The target is a DinB-like domain-containing protein from Chloroflexota, a member of a family typically built around a bundle of helices; the sequence shown may be one domain of it. The binder is a nanobody. No binding has been measured for anything described here: the structures and the effects of every mutation are computed predictions. Residues are numbered sequentially along each chain as shown.

Target sequence: MKGIHMANEISIQEYLGDYVESLLNATANAVEDLTEEEMVFRPEGPNNSIGFDAWHIGRTADNLVHFAFERETPVWLQQGLHETWNLPKVDQGTGMTPEEAFALVFPAGSELAKYVHDVGEAIVPKIRSMTTDYLLEEMYIRPNGDLSKYQIIGQVIINHGNNHYGQINMMLTMMGKPGLGI

Starting nanobody sequence: QVQLVESGGGSVQAGGSLRLSCAASGSISRFNVLAWFRQAPGKGREGVAVIAGTTEYADAVKGRFTISQDNAKNTLYLQMNSLKPEDTAMYYCAATNLMFSDGVLEMPELYEYWGQGTQVTVSS

Predicted structure:
């Protein structure tokens, strides 16, 4: 039984895994009942749609943990979703002009939610199994610069992902839905 | 939709020069990775030059080729000097946005948008 993690120890891997899991599950739950029409809802002005935000959250997590870290095929490509939904193969939305972003059309929320959930199922166990030495390895990430992998997970997946999740919550209430809580 | 259109290809004798241009239908500055690839008959596409914060070149073209962009003209360029018969290929302009910078010259699958290509032929 040596090497089993004791309940009174703090694990950065479990902490990061828990927060990534929370983000992805919350995102999937937020959109799962939305129609195709509701998925393209966006506030007046140059604002993202609900579908864009949910897609971007999933795509960012999928691309970083799979392709950026290990050159592994993202869930996106494994499931062929770029073809099925006529969405970008590689582009995850970063740096798109408003014209490009607003032209994207998303599937019904239940379909996109399944993708976001599948990303969590794939990457959360990987994050929890990462060694401390691995998490301390640095790589260059735009526009942040050189970051360790644990900083990338914390800043680019979790923190930035929750900014987009907050946009989803506001859009749900603007459509007259109960929202996602405080 | 983003469209990329190459021009400036043609035939030239070894030792000559050509300048390739790639015009974009939208703003070229919205991409953080811009590149030229080439493909000789019967071979895969190989990276030639990339702008991704800094410039990188394939070993075979270092010192002879220069990649540049002109945001005001919405154009990516490849200046090709001291051309060799081995440089004969179809040259493609490519663009994408990536959050990371590894492998951008070696992996054409990283690029979302491609031009149709322009032929460069170098005779000995």
């Amino acid at each position: 039984m040596k090497g089993i993690h004791m309940a009174n120890e703090i694990s950065i891997q479990e902490y990061l895994g828990d927060y990534v899991e929370s983000l992805l599950n919350a995102t999937a739950n937020a959109v799962e009942d939305l129609t195709e029409e509701e998925m393209v809802f966006r506030p007046e002005g140059p604002n993202n749609s609900i579908g864009f935000d949910a897609w971007h959250i999933g795509r960012t997590a999928d691309n970083l943990v799979h392709f950026a870290f290990e050159r592994e095929t993202p869930v996106w490509l494994q499931q062929g979703l770029h073809e099925t939904w006529n969405l970008p193969k590689v582009d995850q939305g970063t740096g798109m002009t408003p014209e490009e972003a607003f032209a994207l059309v998303f599937p019904a929320g239940s379909e996109l939610a399944k993708y976001v959930h599948d990303v969590g199922e794939a990457i959360v166990p990987k994050i929890r199994s990462m060694t401390t030495d691995y998490l301390l390895e640095e790589m260059y990430i735009r526009p942040n610069g050189d970051l360790s992998k644990y900083q990338i997970i914390g800043q680019v997946i979790i923190n930035h992902g929750n900014n987009h999740y907050g946009q989803i919550n506001m859009m749900l209430t603007m459509m007259g839905k109960p929202g996602l809580g405080i | 939709q983003v469209q990329l259109v190459e021009s400036g290809g043609g035939s030239v004798q070894a030792g000559g020069s050509l300048r390739l241009s790639c015009a974009a239908s939208g703003s070229i500055s919205r991409f953080n990775v811009l590149a030229w690839f080439r493909q000789a008959p019967g071979k895969g596409r190989e990276g030639v030059a990339v702008i991704a914060g800094t410039t990188e070149y394939a070993d075979a073209v270092k010192g002879r080729f220069t990649i540049s962009q002109d945001n005001a003209k919405n154009t990516l360029y490849l200046q090709m000097n001291s051309l060799k018969p081995e440089d004969t290929a179809m040259y493609y302009c490519a663009a994408t946005n990536l959050m990371f910078s590894d492998g951008v010259l070696e992996m054409p699958e990283l690029y979302e948008y491609w031009g149709q290509g322009t032929q460069v032929t170098v005779s000995s």

The site on the target combines helix residues N63, L64, F67, A68, E100 and V156, strand residues M139, Y140 and I141, and loop residues R71, P88, K89, V90, D91, Q92, T94 and R142. It therefore offers a greasy patch around F67, a positive charge at R71, another at R142, and a loop from P88 to D91 with exposed backbone. In the starting model, the nanobody's CDR3 covers most of this. M99, F100, M107 and L110 supply nonpolar contacts, D102 pairs with target R71, and E112 holds the P88-D91 loop. R30 in CDR1 and A52 in CDR2 add contacts at the edges. Each mutant below is built on the best sequence so far, called the parent sequence.

The first mutant carries R30->H in CDR1. In the parent sequence, R30 forms salt bridges with target D91 and E100 and lies against M96. The mutation is computed to be strongly favorable, and H30 enters the parent sequence. Yet H30 only comes near T97 and E100, while binder N97 loses its hydrogen bond to the backbone of T94 and M99 gains contact with T94. These contacts do not explain the size of the gain.

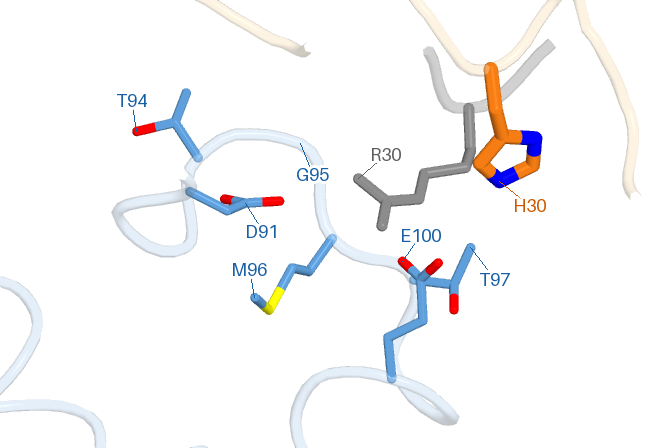
Gray marks the old side chain, orange the new one and blue the target in this view of R30->H near D91, M96, T97 and E100. Here and below, any dashes link polar atoms that lie close in one sampled model; the description keeps to bonds found in a majority of the models.

The next mutant combines H30->N, E109->W and E112->V. Before the change, H30 sits near T97 and E100, E109 rests on F67, and E112 touches P88, K89 and V90 while its side chain hydrogen-bonds to the backbone of K89, V90 and D91. Together the mutations are computed to be strongly unfavorable, so the parent sequence stays. None of the three new residues is placed with confidence. One likely factor is that valine cannot replace the hydrogen bonds of E112, but the three effects are not separated.

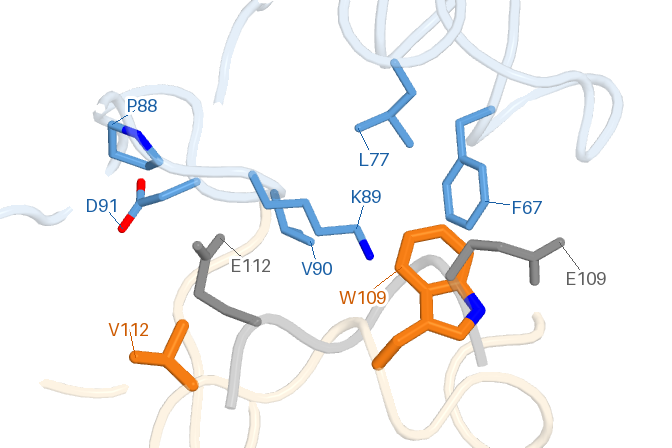
E109->W and E112->V, shown with target residues F67, L77, P88, K89, V90 and D91.

T96->W changes a small polar CDR3 residue that lies only near target V90. This mutant is computed to be strongly unfavorable, and the parent sequence is kept. W96 does gain contact with V90, but F100 loses its backbone hydrogen bond to R142 and M107 loses F67. Tryptophan's bulk probably disturbs the rest of the loop more than its new contact repays.

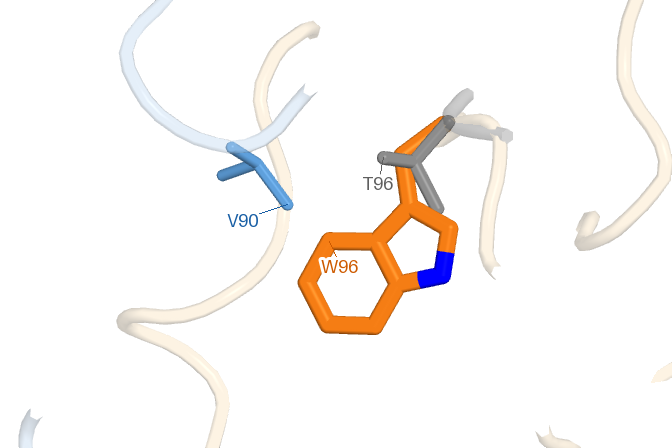
T96->W beside target residue V90.

In the following mutant, L98->G, the old residue makes a backbone hydrogen bond to R142. The effect is computed to be strongly unfavorable; L98 remains in the parent sequence. The model no longer positions residue 98 reliably. Glycine has no side chain and is more flexible, which may loosen this part of CDR3.

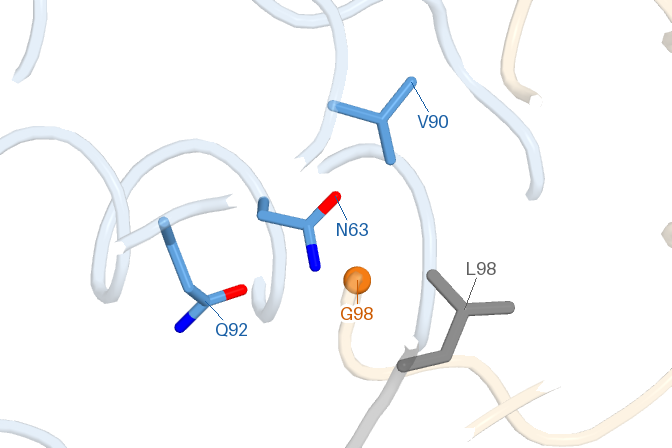
L98->G, with target residues N63, V90 and Q92 nearby.

Another triple mutant brings T96->F, G103->D and E112->F. T96 lies near V90, G103 near R71, and E112 holds P88, K89 and V90 as well as the backbone of K89, V90 and D91. This combination, too, is computed to be strongly unfavorable, leaving the parent sequence unchanged. All three new residues lack a dependable position. Phenylalanine cannot form the side-chain hydrogen bonds of E112, a plausible part of the loss, though no single mutation can be blamed.

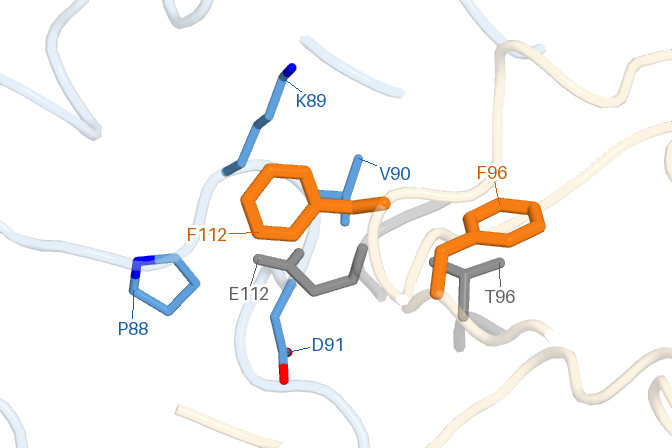
T96->F and E112->F, with target residues P88, K89, V90 and D91.

G53->P, L98->V and L110->F come next as a group. G53 in CDR2 sits near R142, L98 makes its backbone hydrogen bond to R142, and L110 rests on F67. As a set they are computed to be strongly unfavorable, and none is carried forward. The contacts look intact: P53 stays near R142, V98 keeps the hydrogen bond, and F110 reaches both F67 and R71. The cause is not visible in them.

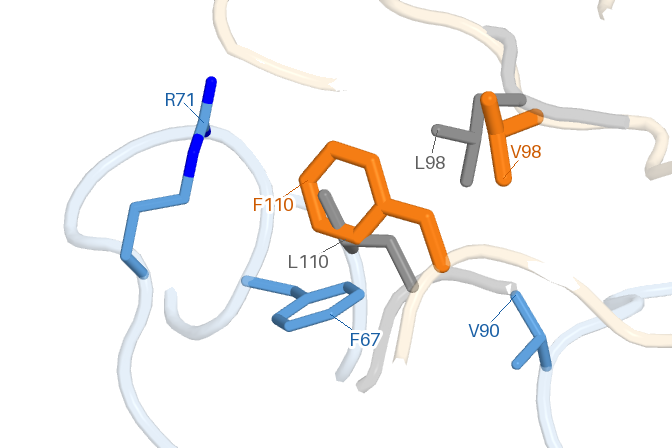
L98->V and L110->F, with target residues F67, R71 and V90.

Y111->P replaces an aromatic residue that lies only near V90. The result is computed to be strongly unfavorable, and Y111 stays. P111 has no steady contact with the target. L98 and F100 lose their backbone hydrogen bonds to R142, and E112 loses P88, despite new contacts from N32 to R142, T54 to Y140 and L98 to V90. Proline's rigidity probably reshapes the loop.

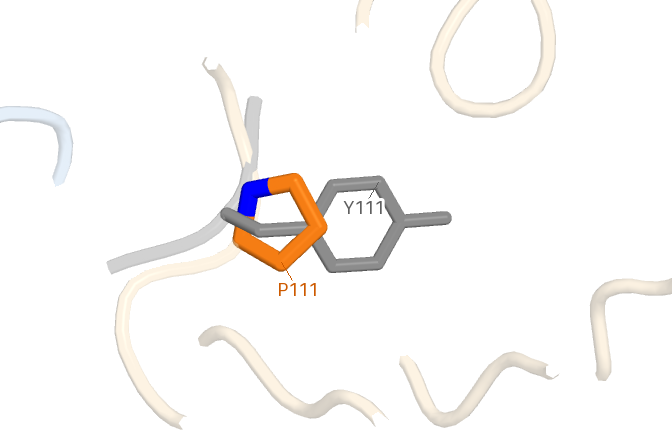
Y111->P in CDR3, with no target residue close enough to be drawn.

L110->I is a subtle swap at a residue that rests on F67. Even so, it is computed to be strongly unfavorable, and the parent sequence keeps L110. I110 still touches F67, so the contacts offer no explanation; the two side chains differ only in how they branch.

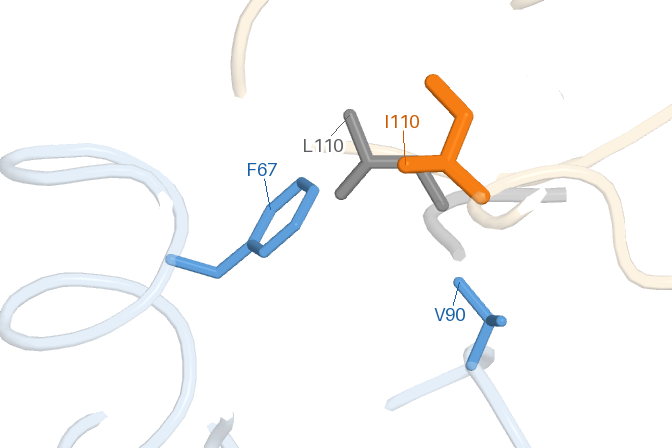
L110->I, with target residues F67 and V90.

The next mutant combines N32->S, M99->I and S101->Y. N32 lies against R142; M99 touches Q92, T94, I141 and V156 and shares a backbone hydrogen bond with R142; S101 merely comes near Y140 and R142. The trio is computed to be plainly favorable, and all three mutations join the parent sequence. S32 still lies against R142. I99 keeps the backbone hydrogen bond and now touches L64, Q92 and T94, while Y101 makes full contact with Y140 and R142. F100 loses its backbone hydrogen bond to R142. The larger aromatic at 101 may contribute, but the shares are unknown.

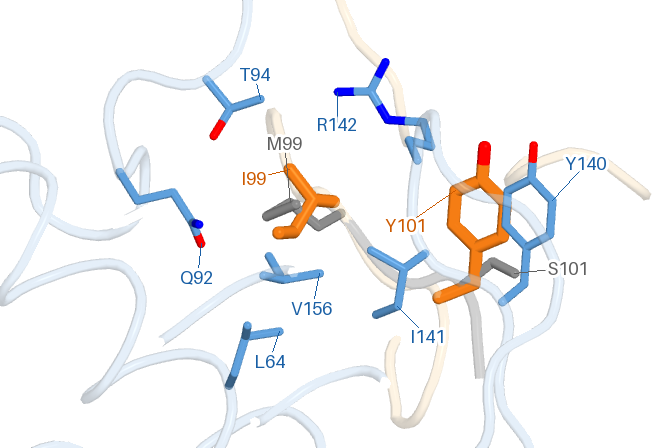
M99->I and S101->Y among target residues L64, Q92, T94, Y140, I141, R142 and V156.

F100->V trims an aromatic residue that lies on F67 and A68. The mutant is computed to be strongly unfavorable, so F100 is retained. V100 touches A68 but not F67, and E106 loses its salt bridge with R71. Valine is probably too small to cover the greasy patch.

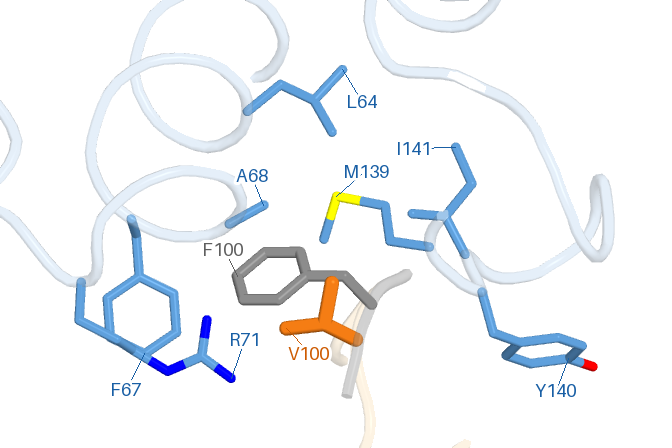
F100->V near target residues L64, F67, A68, R71, M139, Y140 and I141.

With G103->Q, a residue without a side chain, close to R71, gains a long polar one. The change is computed to be strongly unfavorable, and G103 stays. Q103 gets no closer to R71, while E106 loses its salt bridge there and M107 and E109 both lose F67. New hydrogen bonds from N97 to D91 and R142 do not offset this. The added bulk is a likely culprit.

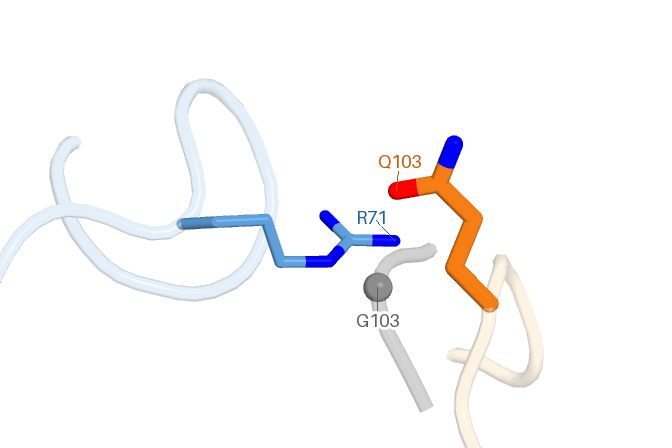
G103->Q beside target residue R71.

H30->R, F100->W and L110->F are then made together. H30 hydrogen-bonds to E100, F100 covers F67 and A68, and L110 rests on F67. The combination is computed to be plainly favorable, and all three mutations enter the parent sequence. R30 forms a salt bridge with E100, W100 extends over N63 as well as F67 and A68, and F110 stays on F67. I99 loses Q92, and M107 loses F67. The larger aromatic surface probably helps, although the three contributions cannot be told apart.

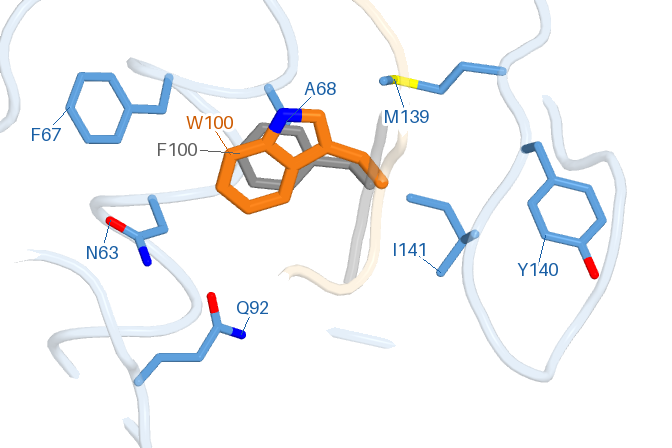
F100->W with target residues N63, F67, A68, Q92, M139, Y140 and I141.

The following mutant has Y101->R, E109->V and Y111->T. Y101 touches Y140 and R142, E109 lies on F67, and Y111 is near V90. Overall it is computed to be plainly unfavorable, and the parent sequence stands. R101 keeps Y140 but loses R142, V109 remains on F67, T111 stays near V90, and E106 loses its salt bridge with R71. Placing a positive charge near R142 may hurt, but the mutations are not tested separately.

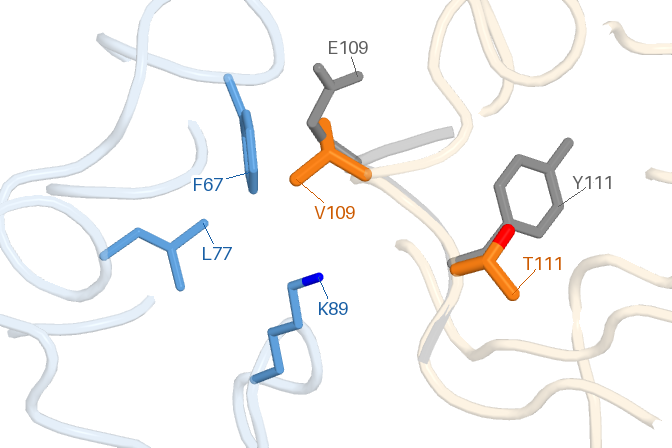
E109->V and Y111->T, with target residues F67, L77 and K89.

E112->D shortens the acid that touches P88, K89 and V90 and hydrogen-bonds to the backbone of K89, V90 and D91. Its effect is computed to be neutral, and the parent sequence keeps E112. D112 retains all three hydrogen bonds and the contact with V90, but gives up P88 and K89 and sits close to the like-charged D91. Keeping the acid group probably preserves most of the interaction.

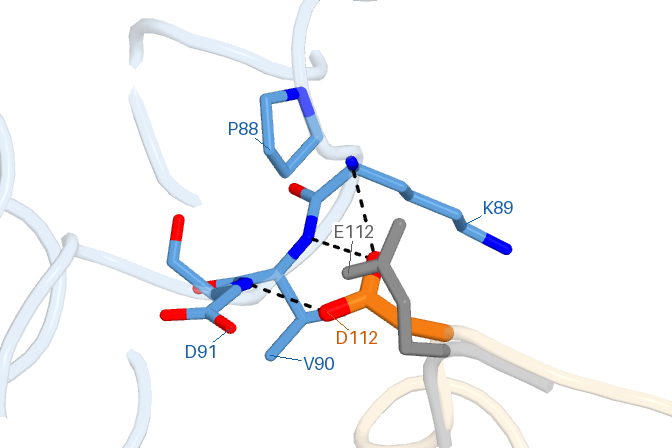
E112->D at the target loop residues P88, K89, V90 and D91.

The last mutant contains N97->S, G103->S and Y111->F. N97 comes near D91 and T94, G103 near R71, and Y111 near V90. Their joint effect is computed to be strongly unfavorable, and none is adopted. S97 gains hydrogen bonds to D91 and to the backbone of T94, S103 has no steady contact, and F111 stays near V90. Elsewhere, L98 loses its backbone hydrogen bond to R142, I99 loses L64 and Y101 loses Y140. Those losses may outweigh the gains, but which mutation causes them is unclear.

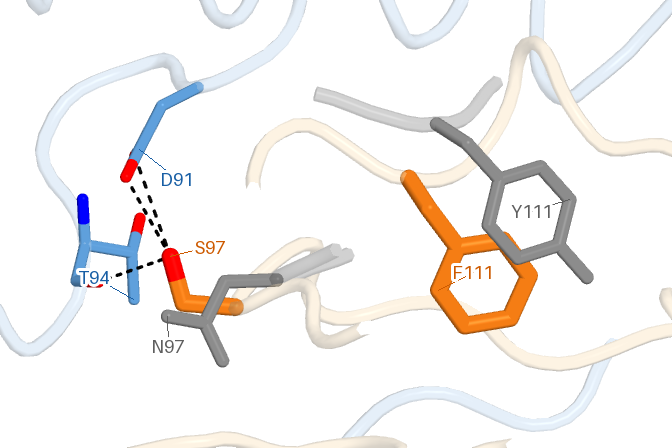
N97->S and Y111->F, with target residues D91 and T94.

The best sequence overall is therefore the parent sequence set by the H30->R, F100->W and L110->F mutant. It is computed to be strongly favorable relative to the start, from which it differs by N32->S, M99->I, F100->W, S101->Y and L110->F.

Final nanobody sequence: QVQLVESGGGSVQAGGSLRLSCAASGSISRFSVLAWFRQAPGKGREGVAVIAGTTEYADAVKGRFTISQDNAKNTLYLQMNSLKPEDTAMYYCAATNLIWYDGVLEMPEFYEYWGQGTQVTVSS

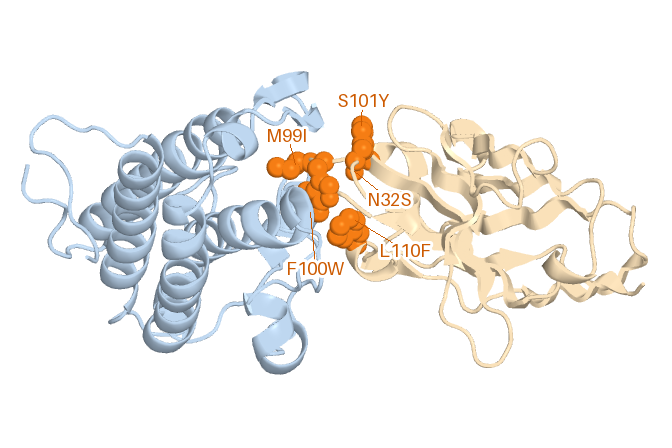
The whole final complex, with the target in pale blue, the nanobody in pale orange and the side chains that differ from the start as orange spheres.

For this target, the predictions favor a CDR3 that places broad nonpolar surface on F67 and A68. Position 100 wants a large aromatic: valine alone is unfavorable, while tryptophan appears in a favorable combination. Position 110 is sensitive, since isoleucine alone fails; phenylalanine occurs in both an unfavorable and a favorable set, so its value may depend on its neighbors. Position 112 wants an acid to hold the backbone of K89, V90 and D91. Aspartate performs about as well as glutamate, whereas the mutants with valine or phenylalanine there fare badly, always alongside other mutations.

Around R142, the predictions support leucine at 98, isoleucine at 99 and tyrosine at 101, though the last two arrived together with S32. An arginine at 101 looks unpromising, again only in a combination. Positions 96, 103 and 111 touch little but tolerate little: tryptophan at 96, glutamine at 103 and proline at 111 each fail alone, so the threonine, glycine and tyrosine are best left in place. Position 30 remains open. Histidine beats arginine in the starting sequence, yet arginine returns in the final one beside W100 and F110, where it pairs with the acidic E100. The broader caution is that a new contact is not enough if it disturbs the rest of CDR3.